Reshaping a minibinder for an AraC effector-binding domain

The target, from a bacterial AraC effector-binding domain-containing protein: MNISIVSLGGLQLVGLKVVGRRSELSHRVPLAWLDLVARLDSIPNAVNPDVLYGVFPESDHLKERVDGVYTYSVCVQVSRLGPVPEGMNARELPPREYALATARGDATAIGAAYMRLAQWEAEQERKTDGGADCLERYERRRQWVTPPYERFDYDILRPLLASTTLQNG

The starting minibinder, 84 residues long: MLEEEVRTMSAEEIIAEYERLPDPEAKADFMEAAVRVHRDTEEDKKKIKMVAAYRFGSPPQFTADEDAVYDRLEESGILEELYR

Predicted complex (target, then binder):
């Protein structure tokens, strides 16, 4: 599996945030995806309703906590932030570089992709940005976000720290 | 499986054994042993972090079976040691 660095421009996102323990998220996030999909037509200025984003803190990979609180947002990109539907949130992500891997296959492909990204980070000596958000990018033609979850084909993007060598030059 | 055998396994072999085990308790026991024997060198720590990235690097959104394993490892303090 090849890892690439990609630059994304800023993202303006509207969606539903899920906060809870891992066992709660495993049930509640699929329901949040169903809710988002059912309400896509009510979100102003959606750029492409066939492309959706899961967004979660990079720091969640690094946490080991007794309470185990995790966050995942199910989102669509908008061209401009407008009125946010009831129960939804808006956020903006800055332009930045990401390390990209594609998870394709059965559920083991997801684990393999995250493992390969961790290997790549160590090999390249580029660090992920623990203060930023990871993205999982779903395209309807590849894999949709609603059950059943038997086959996967989506992009995983881990945020990278900016190069500090240029800044200290 | 003996701890010495686990120490010599590659990350891929550890993952394959984890996936073969039949239930969450067996999986948790195996992962705890794997973390425990991979404490001594930076190379061992890198290997076990790759295994952890495989199993716990993704957000929990598609299946509940692995949540029991994660919860047990979190409660035992093994995940804290792993990510230190």
């Amino acid at each position: 599996m090849n890892i690439s660095i990609v630059s994304l421009g800023g993202l303006q996102l509207v969606g539903l945030k899920v906060v809870g323990r891992r066992s709660e998220l495993s049930h509640r996030v699929p329901l949040a995806w169903l809710d988002l999909v059912a309400r896509l037509d009510s979100i102003p200025n959606a750029v492409n309703p066939d492309v959706l984003y899961g967004v979660f803190p990079e720091s969640d990979h690094l946490k080991e906590r007794v309470d185990g609180v995790y966050t995942y947002s199910v989102c669509v990109q908008v061209s401009r932030l407008g009125p946010v539907p009831e129960g939804m949130n808006a956020r903006e992500l800055p332009p930045r570089e990401y390390a990209l891997a594609t998870a394709r296959g059965d559920a083991t492909a997801i684990g393999a992709a995250y493992m390969r990204l961790a290997q790549w980070e160590a090999e390249q000596e580029r660090k992920t940005d623990g203060g930023a958000d990871c993205l999982e990018r779903y395209e309807r033609r590849r894999q949709w976000v609603t059950p059943p979850y038997e086959r996967f084909d989506y992009d995983i993007l881990r945020p990278l720290l900016a190069s500090t060598t240029l800044q200290n030059g | 499986m003996l701890e010495e055998e686990v120490r010599t396994m590659s990350a891929e072999e550890i993952i394959a054994e984890y996936e073969r085990l039949p239930d969450p308790e067996a999986k948790a026991d195996f992962m705890e042993a794997a973390v425990r024997v991979h404490r001594d060198t930076e190379e061992d720590k890198k290997k076990i972090k790759m295994v952890a990235a495989y199993r716990f690097g993704s957000p929990p959104q598609f299946t509940a079976d692995e949540d029991a394993v994660y919860d047990r490892l979190e409660e035992s303090g093994i995940l804290e040691e792993l990510y230190r």

The binder lays a loop, P59 through F62, against a largely aromatic part of the target that includes F56, Y72, Y138 and F152. On one flank, binder I15, M50 and Y54 gather around target M115. On the other, the binder's fifth helix meets target R22, S23 and S26. All structures and binding effects here are computed predictions, not laboratory measurements.

In this binder, T63Y with E74S is predicted to boost binding. Loop residue T63 has no steady partner, whereas tyrosine reaches target A107 and I110 and hydrogen-bonds to the A107 backbone. Position 74, in the fifth helix, only grazes the target either way. Binder D67 and E75 also gain salt bridges to target R22 and R21. The pair is kept as the current lead.

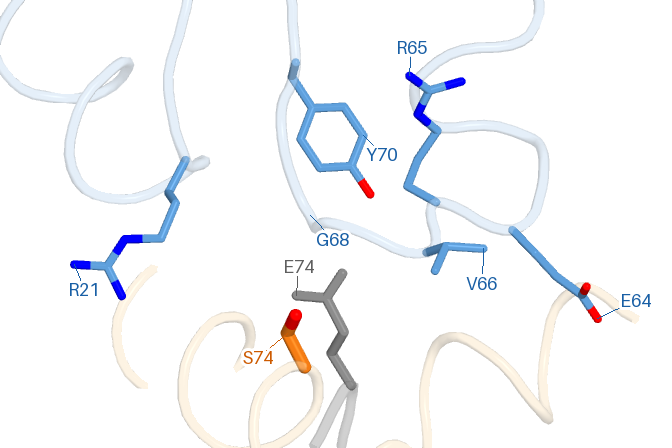
E74S near target R21, R65 and G68, with the old side chain gray, the new one orange and target residues blue. Only one of the repeated predictions is pictured each time, with dashes for its possible hydrogen bonds; the text follows the consensus of the predictions, so the two can differ.

Versus the current lead, Q61F with D67E is predicted to bind far worse. Binder Q61 hydrogen-bonds to target Y72, E136 and Y138, while D67 pairs with target R22. The candidate cannot be placed reliably, but phenylalanine's inability to make those hydrogen bonds is a plausible cause.

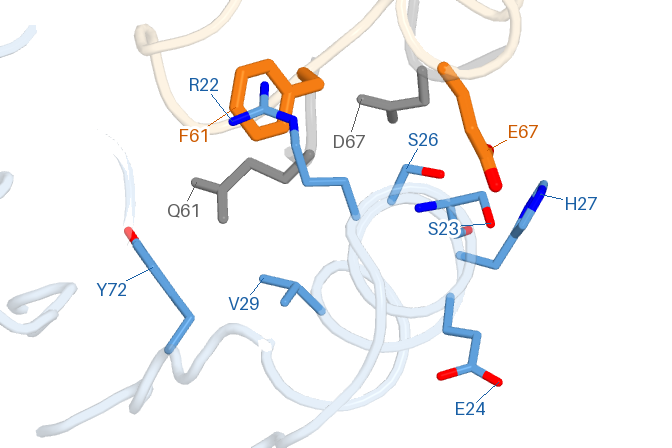
Q61F and D67E laid onto the earlier pose, near target R22, S26, V29 and Y72.

Here's the takeaway for F62I with R84E: predicted binding deteriorates sharply. The binder's F62 ring nestles among target I110, Y138, Y149, F152 and Y154, and the smaller isoleucine retains only I110 and F152. The binder's terminal R84 merely brushes target E64, so lost aromatic packing seems the likelier explanation.

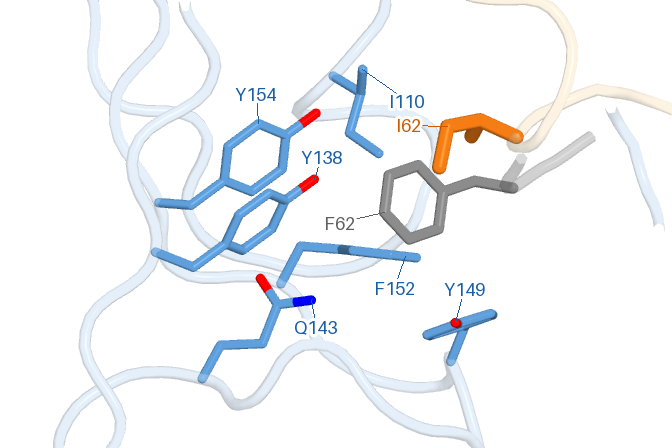
F62I among target I110, Y138, Y149 and F152.

Q61Y with R84D greatly reduces modelled binding. Tyrosine preserves the loop's hydrogen bonds to target Y72, E136 and Y138, and D84 finds no steady partner. However, the binder's fifth helix loses contacts with target R21, S23 and S26, perhaps because the bulkier ring changes how the binder sits.

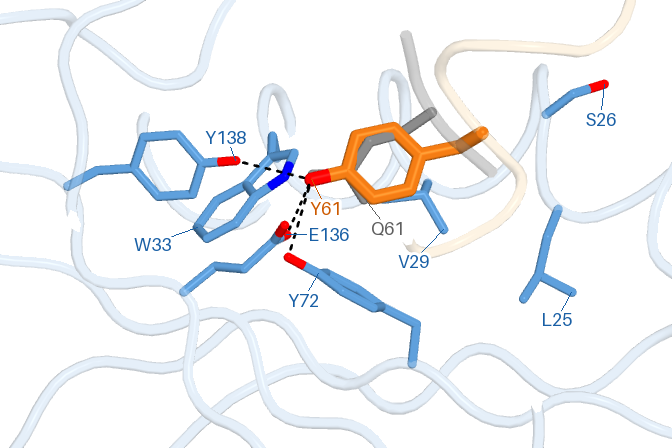
Q61Y beside target V29, Y72, E136 and Y138.

Against the current lead, I15Y with Y83L is expected to bind far worse. Binder I15, in the second helix, rests on target M115, while Y83, in the last helix, lies along target L62, K63 and E64. No dependable structure emerges, so crowding at the first spot and lost coverage at the second remain guesses.

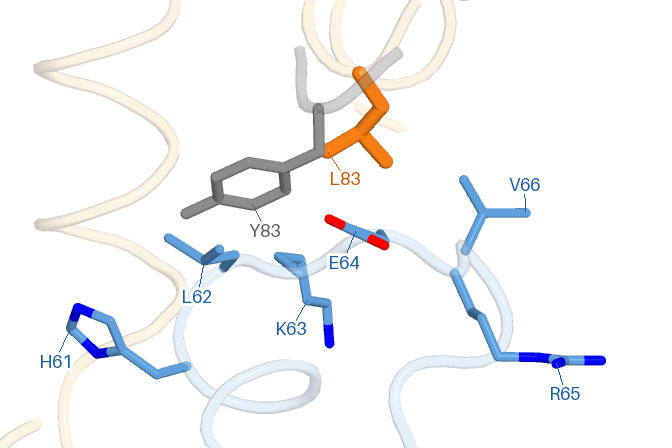
Y83L near target L62, K63 and E64.

The takeaway for M50W with P59R is that computed binding deteriorates severely. Binder M50, in the fourth helix, touches target M115, A118 and Q119, and P59 tucks against target F56, Y72, Y114 and E136. The larger side chains may not fit, though the candidate's placement is too uncertain to tell.

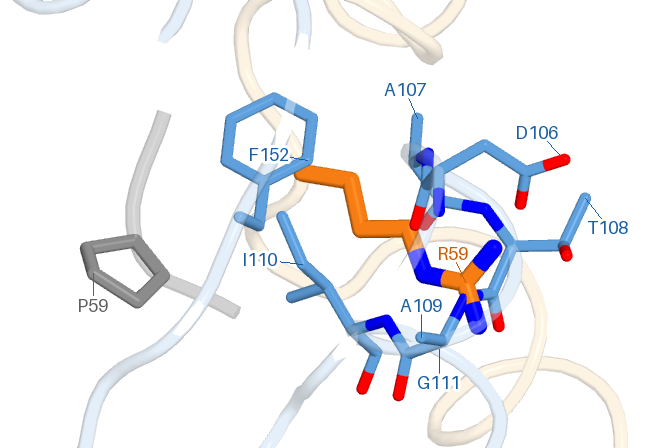
P59R laid onto the earlier pose, with target A107, I110 and F152.

In this binder, F56K with Y83L is predicted to reduce binding steeply. Binder F56 only skims target R22, but lysine would bring a positive charge near that arginine. Y83L again removes the ring lying along target L62 to E64. Without a trustworthy pose, the effects cannot be separated.

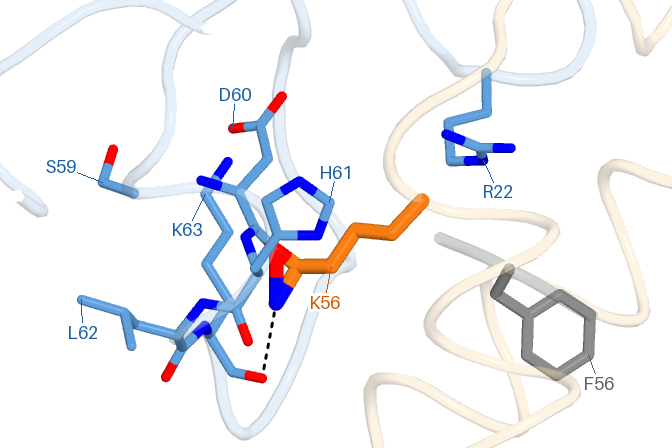
F56K near target R22, H61 and L62.

Compared with the current lead, Y54N with S58W is modelled to bind far worse. In the fourth helix, binder Y54 covers target G111, A112 and M115. Loop residue S58 touches target Y114 and makes a backbone hydrogen bond to target R22. The new contacts are unresolved, but stripping away a broad ring while crowding the loop could hurt in both places.

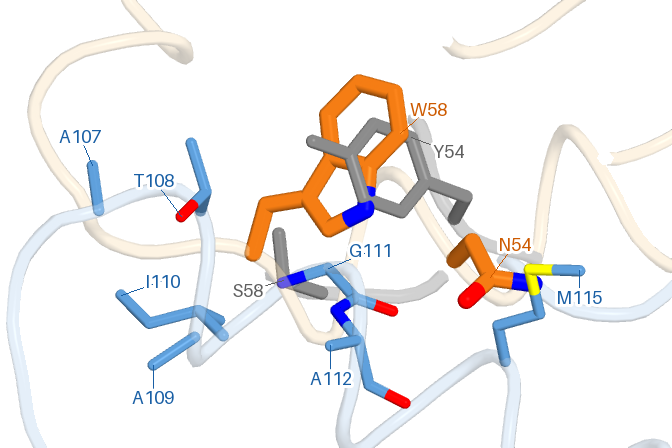
S58W and Y54N laid onto the earlier pose, near target G111, A112 and M115.

For D67E with Y70L, the takeaway is that predicted binding deteriorates. Both sit in the fifth helix. The longer E67 keeps the hydrogen bond to target S26 but loses the salt bridge to target R22, suggesting that geometry matters as well as charge. Leucine still leans on R22 but gives up the packing and hydrogen bond with the target's own Y70.

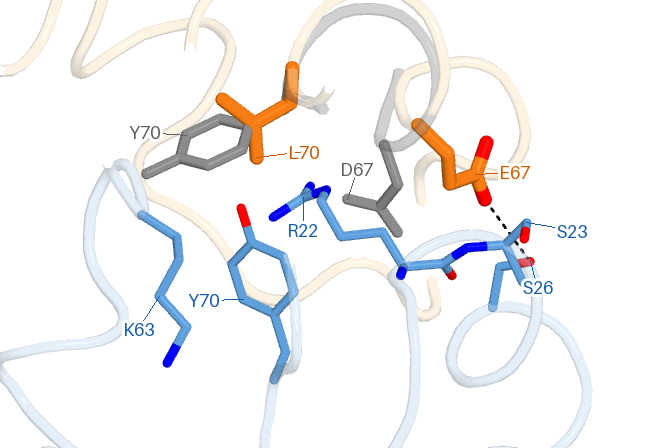
D67E and Y70L near target R22, S26 and Y70, with the old binder laid onto the new pose.

Y54S with F62Q reduces computed binding. Serine keeps contact with target M115 but uncovers G111 and A112. Glutamine touches target P30 and Y149, leaving behind I110 and most of the aromatic cluster. Both replacements trade a ring for a smaller polar group, probably sacrificing buried hydrophobic surface.

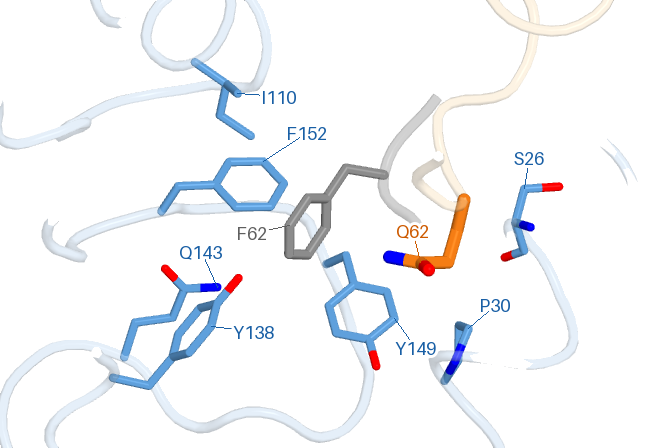
F62Q with target P30, I110, Y149 and F152.

Versus the current lead, Y54G with F56Y is predicted to bind far worse. Glycine removes the side chain covering target G111, A112 and M115 and may loosen the binder's fourth helix, while F56Y adds just a hydroxyl near target R22. Glycine is the stronger suspect, although the candidate yields no reliable complex.

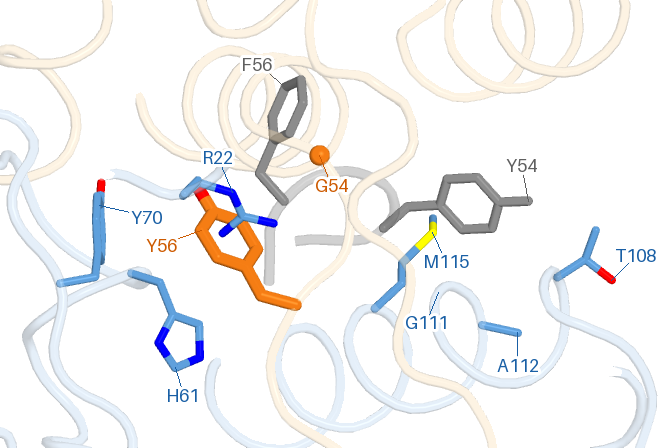
F56Y and Y54G laid onto the earlier pose, with target R22, G111, A112 and M115.

Here's the takeaway for P60T with S74E: predicted binding improves. Binder P60 lies against target R22 and L25, whereas threonine meets V29 and Y72. The restored E74 only grazes target R65. The pose shifts, perhaps because removing proline frees the loop backbone: binder A53 takes over target Y114 from P59, and binder F62 leaves target I110 for R22 and S26. This candidate becomes the current lead.

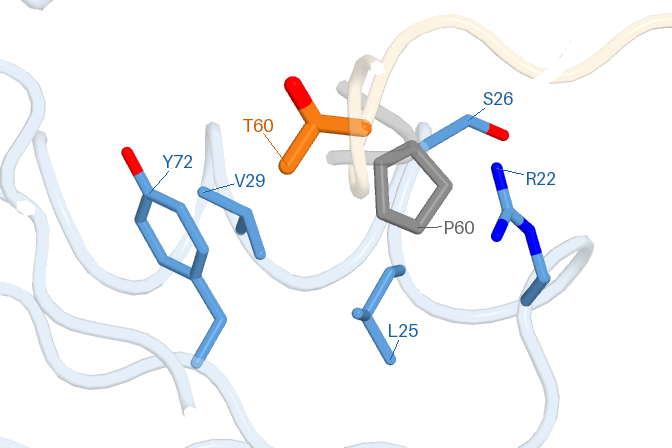
P60T among target R22, L25, V29 and Y72.

In this binder, F62M with Y70F boosts modelled binding. Both new side chains rest on target R22. Methionine drops the contact with target S26, while phenylalanine loses the hydrogen bond to R22 and the contact with target L62. Binder E80 also settles against target E64 despite their like charges. These contacts do not explain the gain, but both replacements carry forward.

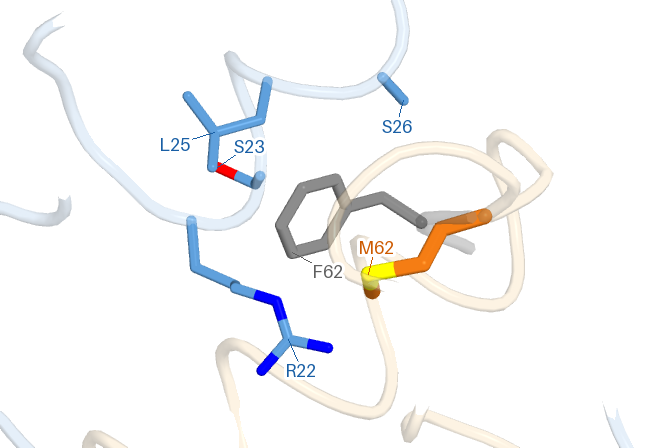
F62M beside target R22, S23, L25 and S26.

Against the current lead, Y63T with D71E is expected to bind better. Returning to threonine gives up the loop's contact with target A107. In the fifth helix, E71 keeps the salt bridge that aspartate makes to target R21, possibly at a more comfortable reach. Neither replacement can be credited alone, and both join the current lead.

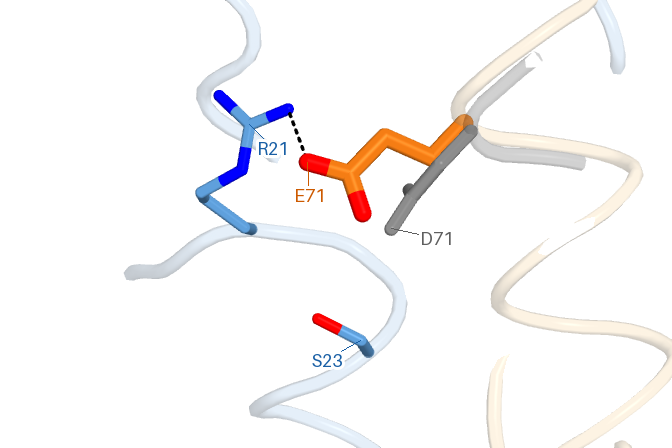
D71E with target R21 and S23.

The takeaway for S10T with Q61R is that computed binding holds about steady. Binder position 10 has no lasting target contact either way. Since the pose shift, Q61 sits against target I110 and F152. Arginine keeps these, reaches target Y149 and hydrogen-bonds to Y138, gains perhaps offset by the cost of partly burying a charge. The current lead is unchanged.

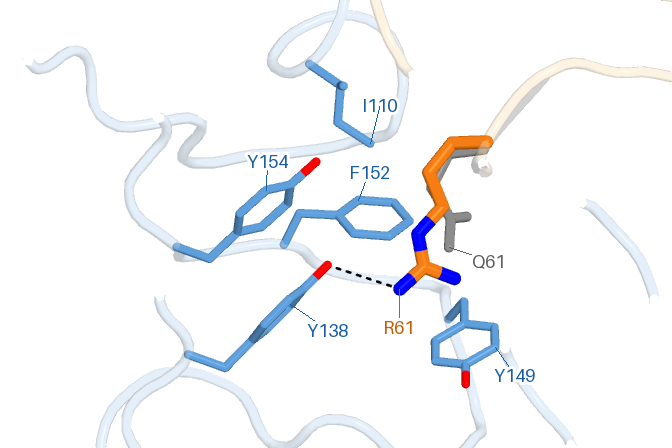
Q61R among target I110, Y138, Y149 and F152.

P59R with E74H is predicted to reduce binding drastically. Proline's fit against target F56, Y72 and E136 disappears, as do glutamate's salt bridge to target R21 and hydrogen bond to target Y70. The binder adopts a different pose, with R59 making a backbone hydrogen bond to target R28 and H74 touching target S23 and H27. These seem poor substitutes for the lost anchors.

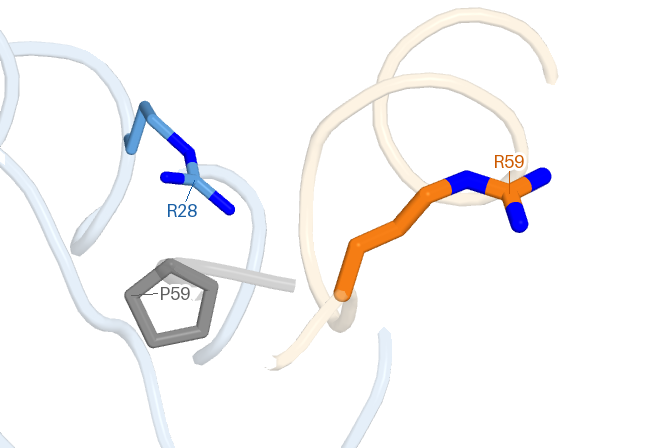
P59R and target R28, with the old binder laid onto the new pose.

Versus the current lead, T60P with Q61F is modelled to bind far worse. Proline still touches target V29 and Y72, and phenylalanine adds target Y149 and Y154 to glutamine's partners. However, binder S58 trades its backbone hydrogen bond with target R22 for a bond to target E136, which binder P59 no longer touches. A stiffer, bulkier loop may cost more than the added packing returns.

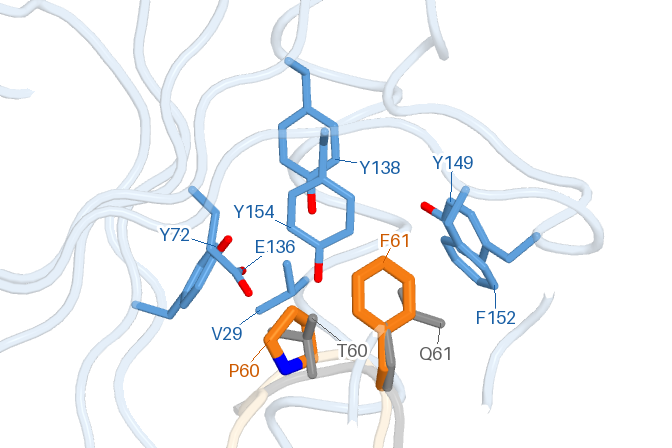
Q61F and T60P with target V29, Y72, Y149 and F152.

Here's the takeaway for Y54V with E80S: predicted binding deteriorates sharply. In the last helix, serine replaces a like-charge encounter with hydrogen bonding to target E64, which looks helpful. Valine, though, reaches only target M115 and leaves G111 and A112 uncovered, making the lost ring the likelier cause.

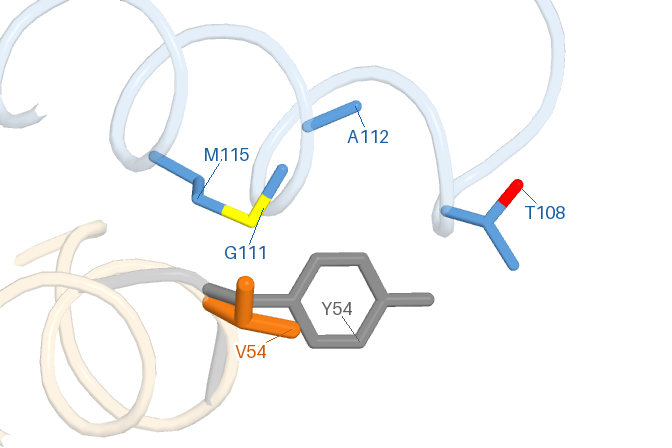
Y54V beside target G111, A112 and M115.

The best design overall is the candidate that adds Y63T and D71E: MLEEEVRTMSAEEIIAEYERLPDPEAKADFMEAAVRVHRDTEEDKKKIKMVAAYRFGSPTQMTADEDAVFERLEESGILEELYR

It is predicted to bind far better than the start, with a confidently modelled interface. Because positions 63 and 74 return to their original residues, its net replacements are P60T, F62M, Y70F and D71E.

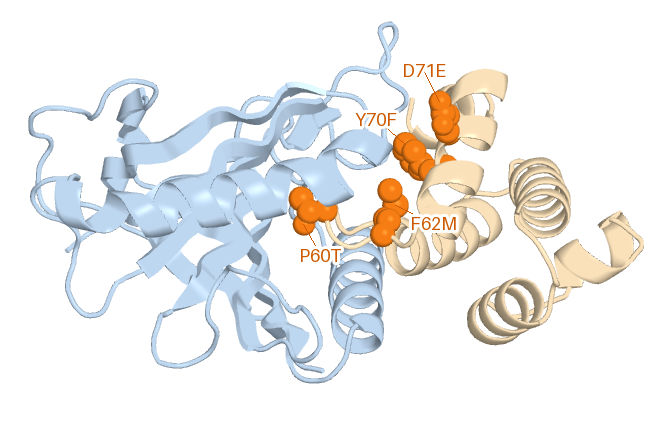
The final complex, with the target pale blue, the binder pale orange and side chains that differ from the start as orange spheres.

For this target, the predictions favor a closely fitted loop supported on both flanks, though paired replacements make each position's role an inference. In the loop, they favor a compact proline at 59 against target F56 and Y72, threonine at 60 against target V29 and Y72, and a flexible polar residue, glutamine or arginine, at 61. Position 62 depends on the pose: phenylalanine suits the target's aromatic cluster, while methionine serves once it faces target R22.

On one flank, the predictions favor hydrophobic residues at binder 15 and 50 around target M115, with a broad tyrosine at 54 over the target's small G111 and A112. On the other, they favor aspartate at 67 for target S26, an aromatic ring at 70 against target R22, and glutamates at 71 and 74 for target R21. The binder changes to avoid are arginine at 59, an aromatic ring at 61, a smaller residue at 54 and, less certainly, leucine at 83.